Side-chain requirements for a minibinder against Actinopolymorpha YjbR

The starting design was a 64-residue minibinder whose two helices, joined by a loop, lay against a largely helical surface of the YjbR protein from Actinopolymorpha. All structures were computed, and every effect described reflects a model's assessment of the interface rather than a measurement.

Target sequence: MNSDQVRELAASFPGAEEYDHGGRPSFRVHGRPRFASGLDENGISLMPGEDAIREAVAEWPEICTEDWHGRRLVSVRVAYPRLPDAVVVELVTEAWAHRAPARLVRAYKARPAHEA

Starting sequence: SFFSELVRLLAEVVAAELLRARDEARAAGGGNSEEAFRLYRRERERIYQRYERDVRRYLRRLRA

A model of the two together, with the target as the first chain:
Amino acid sequence: MNSDQVRELAASFPGAEEYDHGGRPSFRVHGRPRFASGLDENGISLMPGEDAIREAVAEWPEICTEDWHGRRLVSVRVAYPRLPDAVVVELVTEAWAHRAPARLVRAYKARPAHEA
Amino acid sequence: SFFSELVRLLAEVVAAELLRARDEARAAGGGNSEEAFRLYRRERERIYQRYERDVRRYLRRLRA
Repeated sequence: MNSDQVRELAASFPGAEEYDHGGRPSFRVHGRPRFASGLDENGISLMPGEDAIREAVAEWPEICTEDWHGRRLVSVRVAYPRLPDAVVVELVTEAWAHRAPARLVRAYKARPAHEA
Repeated sequence: SFFSELVRLLAEVVAAELLRARDEARAAGGGNSEEAFRLYRRERERIYQRYERDVRRYLRRLRA
């Protein structure tokens, strides 16, 4: 995927909104803490929760980098041009689901798979 | 617009399935995070294989 495709993907989730953070696109749901930030041509920072961060780095150690604020594992920096498109979709989806209101996540999970 | 449609279709087809697969794997793993991730990866692979077949079928229809 390229940066325009990743930007469109992040904005496609229920309640997702883009805003500017430090001159780069970032994404949040209904004013809640951002689920994605620092989108540029080389990468994006994602906040999918600690377990998903550790799993991504373990699976893709040369492409995904942990980001710590003090002793708190906060985000994963993902070099998305080097990943299969389906993996990028997975990581952005988990980031949105981690930070979105539970009611939106439950409704999203209830969608029929065969209607795609 | 074709690439935009493909990205949107990918998100619509697999994202909800991946989230459901994650929930089911956590339940089946019974609090064991390594077992839950192993189960999730297996189901994730099946989801990706199904999606890949559907995309290939769609691309063949465009050329027909």

On the binder's first helix, A15, A16 and L19 rested on a patch formed by target T93, A97 and Y108, while R20 and D23 engaged the region around target K109. Binder R22, together with R44 on the second helix, faced an acidic cluster comprising target E55, E59, E90 and E94. Each trial modified the best design so far, termed the template, and was judged against it.

In the first trial, R22→Y/D23→S was predicted to be strongly deleterious. Binder R22 had formed salt bridges with target E55, E90 and E94, and D23 with target K109. The variant could not be placed reliably, plausibly because neutral side chains cannot sustain this charge pairing, although the substitutions were not separated.

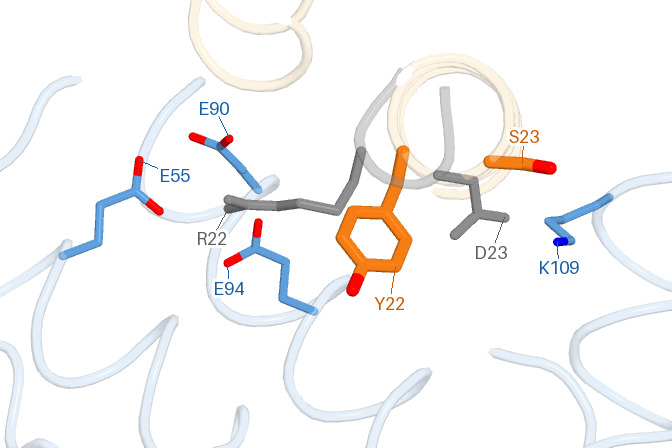
R22→Y/D23→S, with old side chains in gray, new ones in orange and target E55, E90, E94 and K109 in blue. In every panel, a dashed line is a polar contact in that particular model; the text goes by what most predictions agree on, which may be fewer bonds.

The substitution F37→Q was predicted to be beneficial. Glutamine lay against target E55 as phenylalanine had, while binder R8 gained contact with target S12 and binder N32 a hydrogen bond to target D51. A polar amide may suit this acidic surface better than an aromatic ring. The variant became the template.

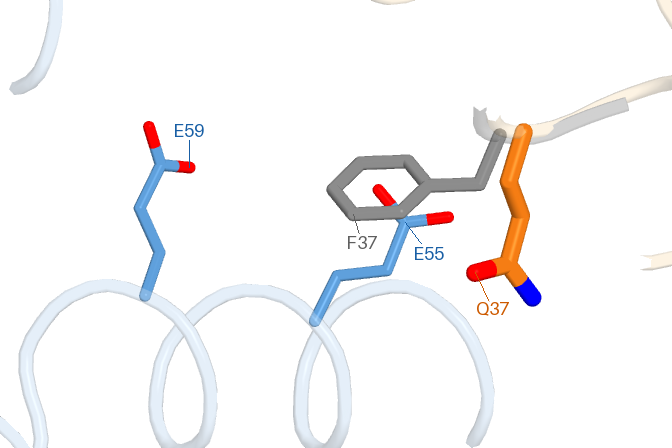
F37→Q beside target E55 and E59.

For R20→Y/Y48→V, the predicted effect was severely damaging. Binder R20 had donated hydrogen bonds to the backbone of target K109 and R111, and Y48 had touched target A86 and hydrogen-bonded to target E90. No dependable binding mode remained, and disruption at either site could have been responsible.

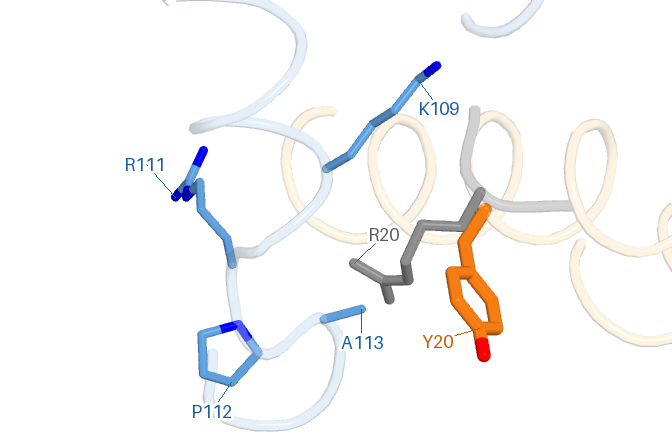
R20→Y with target K109, R111, P112 and A113.

The next trial, A15→L/R44→L, was predicted to be highly deleterious. Binder A15 had nestled among target F13, T93 and Y108, and R44 had paired with target E59 and E90. The variant's position was uncertain, so crowding at the alanine site and loss of the positive charge both remained possible causes.

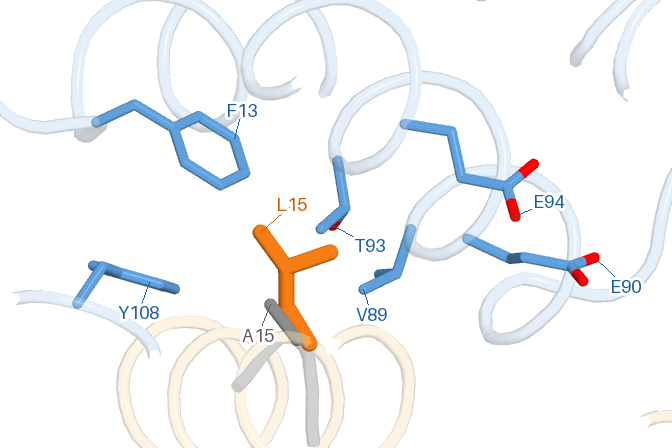
A15→L laid onto the earlier design's pose, with target F13, V89, E90, T93, E94 and Y108.

Y48→R was predicted to be neutral. Arginine kept the contact with target A86, reached V87, and replaced the hydrogen bond to target E90 with salt bridges to E59 and E90. Elsewhere, binder Y40 switched from target E90 to E94 and binder R44 gained target E55, but binder R8 and N32 lost their contacts. Gains and losses may have cancelled, and the template was retained.

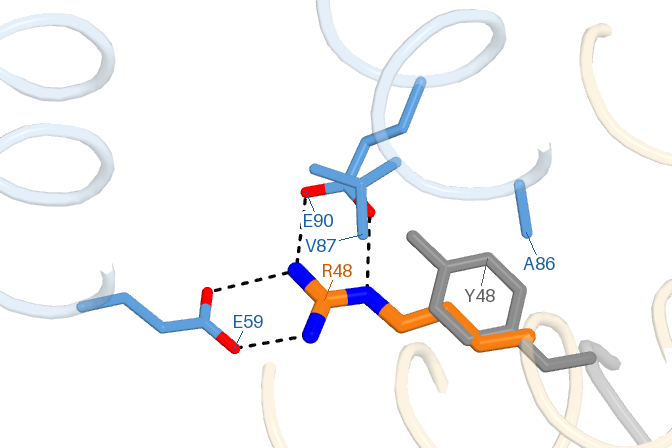
Y48→R among target E59, A86, V87 and E90.

Combining R20→E/R41→N was predicted to be very damaging. Binder R41 had only grazed target E55, whereas R20 had bonded to the target backbone, and the variant had no well-defined placement. Glutamate cannot donate hydrogen bonds to backbone carbonyls as arginine does, which offered a likely explanation without excluding a role for position 41.

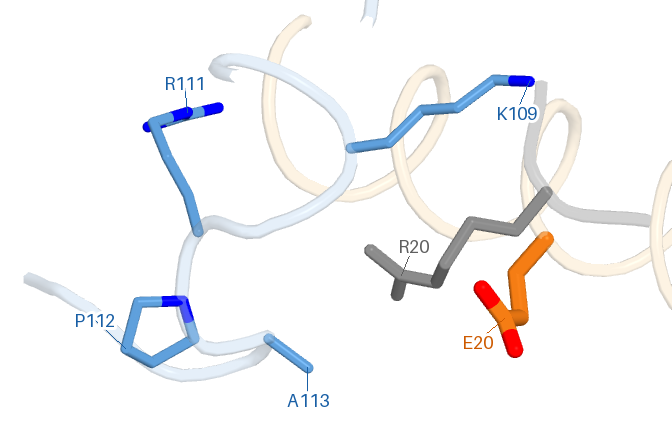
R20→E near target K109, R111, P112 and A113.

With A16→I/R22→F, the prediction was strongly deleterious. Binder A16 had touched target Y108, and R22 had formed salt bridges with target E55 and E94 in this template. The new complex was not modelled with confidence. A phenyl ring seemed a poor partner for carboxylates, though the branched isoleucine may also have contributed.

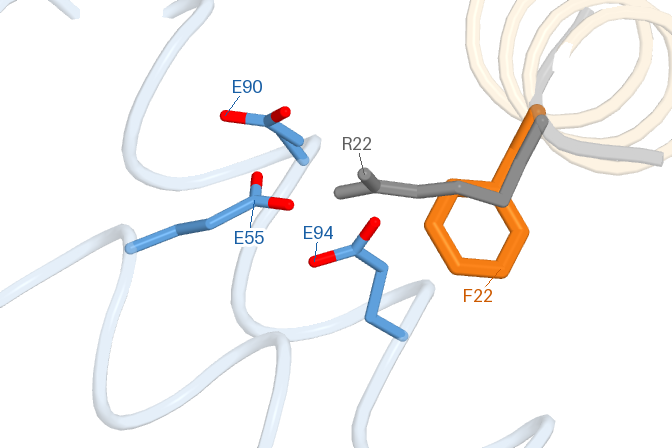
R22→F superimposed on the earlier design's pose, with target E55, E90 and E94.

The single substitution D23→Q was predicted to be severely damaging. Aspartate had lain against target K109 in a salt bridge, whereas glutamine scarcely reached it. Binder R8, E12 and N32 also lost interactions with target S12, Y108 and D51, respectively, although binder Y40 gained a hydrogen bond to target E94. The ion pair therefore appeared to help seat the wider interface.

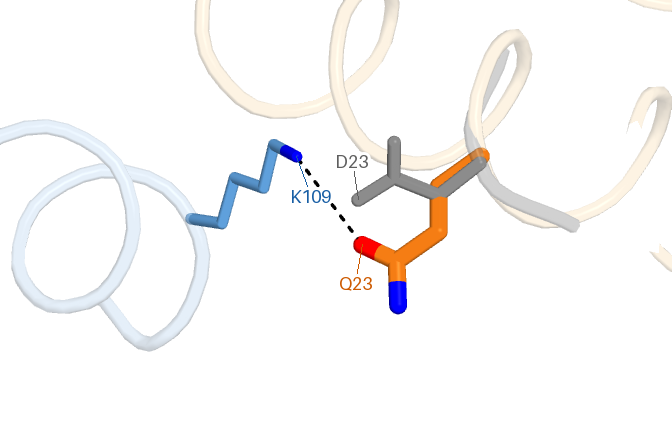
D23→Q opposite target K109.

A11→P was predicted to be highly deleterious. Proline met target V89 just as alanine had, and only the contact between binder R8 and target S12 disappeared, which hardly explained so large an effect. Proline lacks a backbone amide hydrogen and may have distorted the first helix.

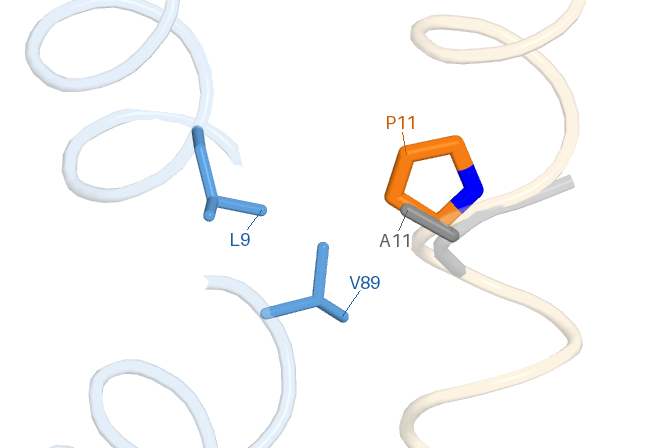
A11→P with target L9 and V89.

In the following trial, L19→F was predicted to be very damaging. Leucine had fitted among target T93, A97, Y108 and K109, and with phenylalanine the binder found no reliable position. Since both residues are hydrophobic, the size and rigid shape of the ring were the probable difficulty.

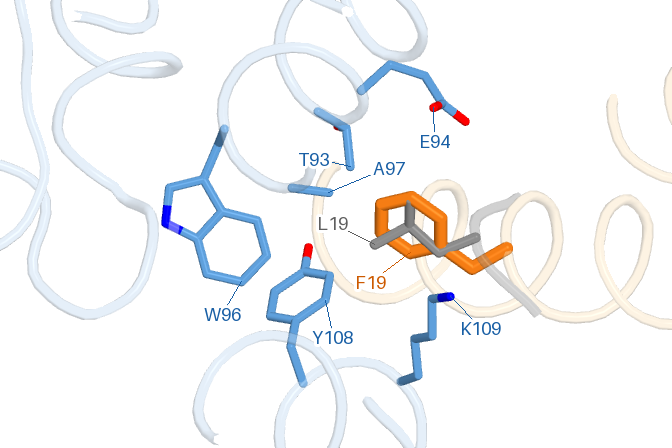
L19→F amid target T93, E94, W96, A97, Y108 and K109.

The prediction for R22→N was strongly deleterious. Removing the arginine that paired with target E55 and E94 was by itself enough to leave the binding mode unresolved. Together with the tyrosine and phenylalanine variants, this suggested that the site needed length and positive charge, for which polarity alone was no substitute.

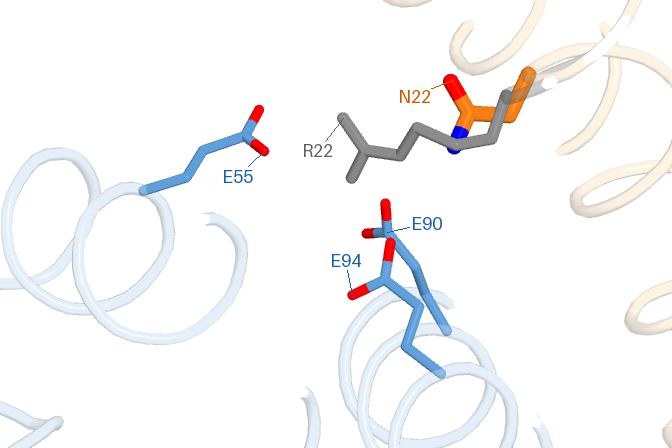
R22→N facing target E55, E90 and E94.

D23→Q/D54→E was predicted to be severely damaging. Binder D54 had made no consistent contact with the target, and the variant could not be positioned with certainty. The result agreed with that for glutamine alone, suggesting that the added glutamate did not compensate for the missing salt bridge to target K109.

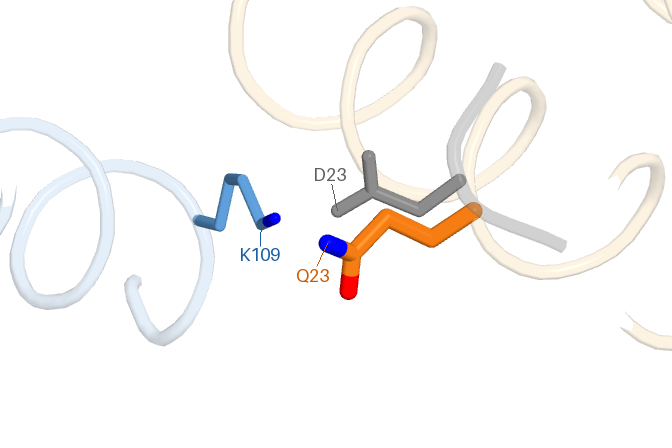
D23→Q alongside target K109.

Shortening a side chain through Q37→N was predicted to be deleterious. Asparagine hydrogen-bonded to target E55, where glutamine had simply rested, but binder R8 and N32 lost their contacts with target S12 and D51. The new bond apparently did not repay these losses, and glutamine was kept.

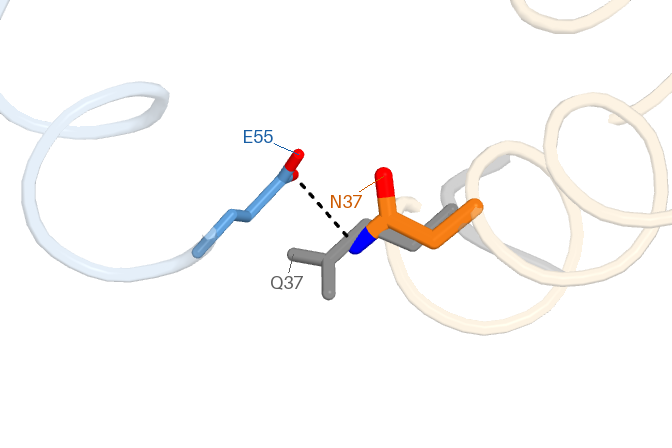
Q37→N next to target E55.

The pair A16→R/L18→F was predicted to be advantageous. Arginine kept the contact with target Y108 and extended to R111, despite their like charges, while phenylalanine covered target V89 as well as E90. The binder shifted, bringing its Y51 against target D85 and losing the backbone hydrogen bond between its E12 and target Y108. Broader packing may have accounted for the gain, but neither substitution could be credited alone. Both entered the template.

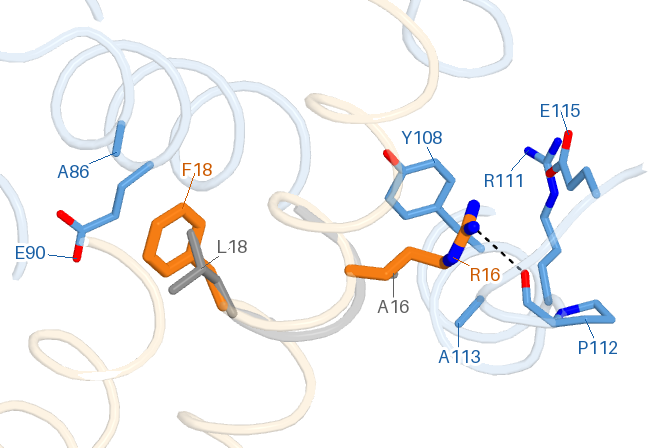
A16→R/L18→F with target A86, E90, Y108, R111, P112, A113 and E115.

In the binder's loop, S33→R was predicted to be tolerated, with essentially no change. Serine had lacked a stable partner, whereas arginine formed a salt bridge with target D51, and binder Q37 gained a hydrogen bond to target E55. The contacts did not explain the absence of a benefit, and the substitution was not carried forward.

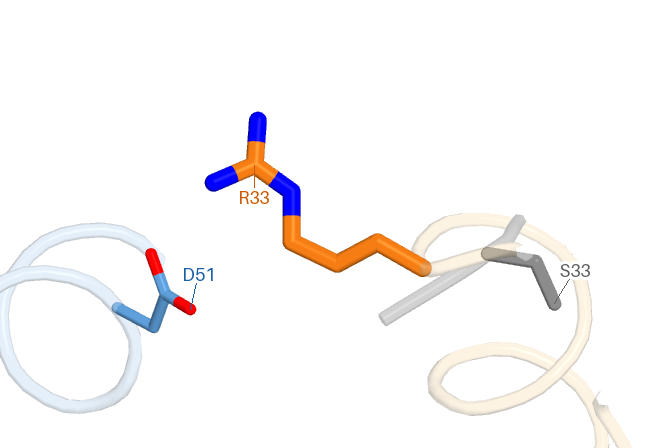
S33→R near target D51.

Early in the first helix, R8→L was predicted to be beneficial. Arginine had by now only brushed target S12, whereas leucine settled against target E8 and L9. A compact nonpolar side chain probably fitted this helical surface more closely, and the variant became the template.

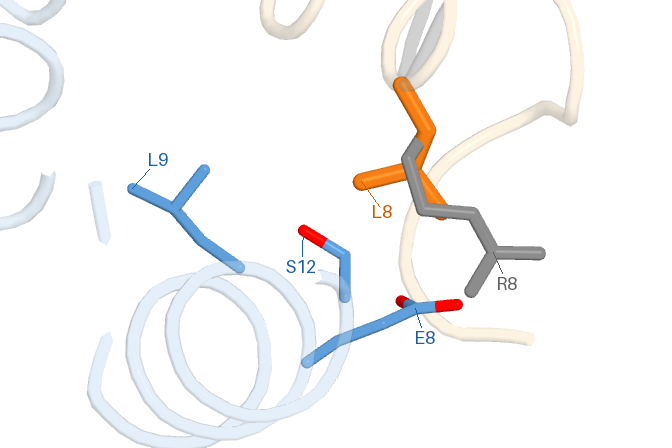
R8→L beside target E8, L9 and S12.

For E12→L, the predicted effect was neutral. Glutamate had contacted target Y108 and formed a salt bridge with target R111. Leucine instead lay against target S12 and F13 and made a backbone hydrogen bond to Y108, while binder F3 reached target L9. The exchange of an ion pair for these contacts appeared roughly even, and the template was unchanged.

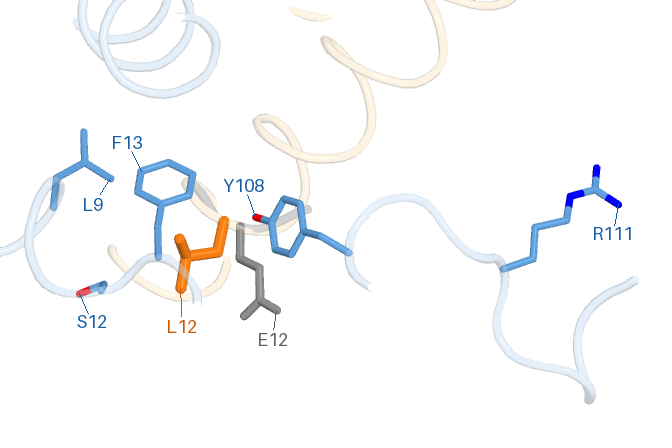
E12→L among target L9, S12, F13, Y108 and R111.

The best design overall carried R8→L/A16→R/L18→F/F37→Q. Its interface was modelled with confidence and was predicted to be far better than that of the starting design.

Final sequence: SFFSELVLLLAEVVAREFLRARDEARAAGGGNSEEAQRLYRRERERIYQRYERDVRRYLRRLRA

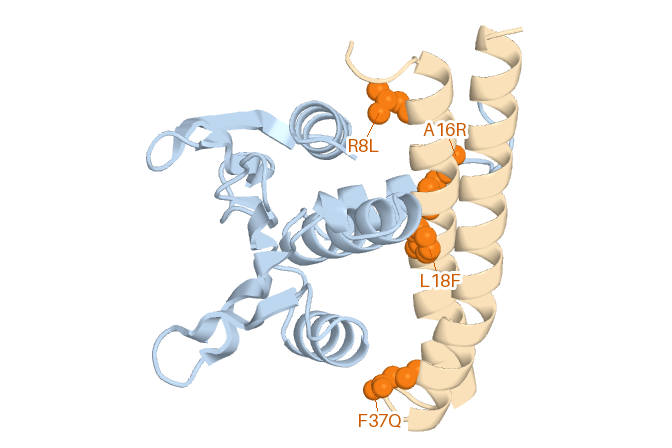
The final complex, with the target in pale blue, the binder in pale orange and side chains differing from the start as orange spheres.

Taken together, the predictions favored a closely fitted nonpolar helix face flanked by complementary charges. Single substitutions gave the clearest support to binder L19 against target T93, A97 and Y108, binder R22 against target E55 and E94, and binder D23 against target K109. Paired substitutions suggested, less securely, keeping a small residue at binder position 15, R20 for the target backbone and R44 for the acidic cluster, and adopting R16 and F18 together.

Around this core, the predictions preferred leucine at binder position 8 and glutamine at 37, while positions 12, 33 and 48 each accepted a chemically different residue without gain. They disfavored proline within the first helix, an aromatic ring at position 19 and removal of the charge at 22 or 23. Preserving those existing salt bridges was predicted to matter far more than adding new ones elsewhere.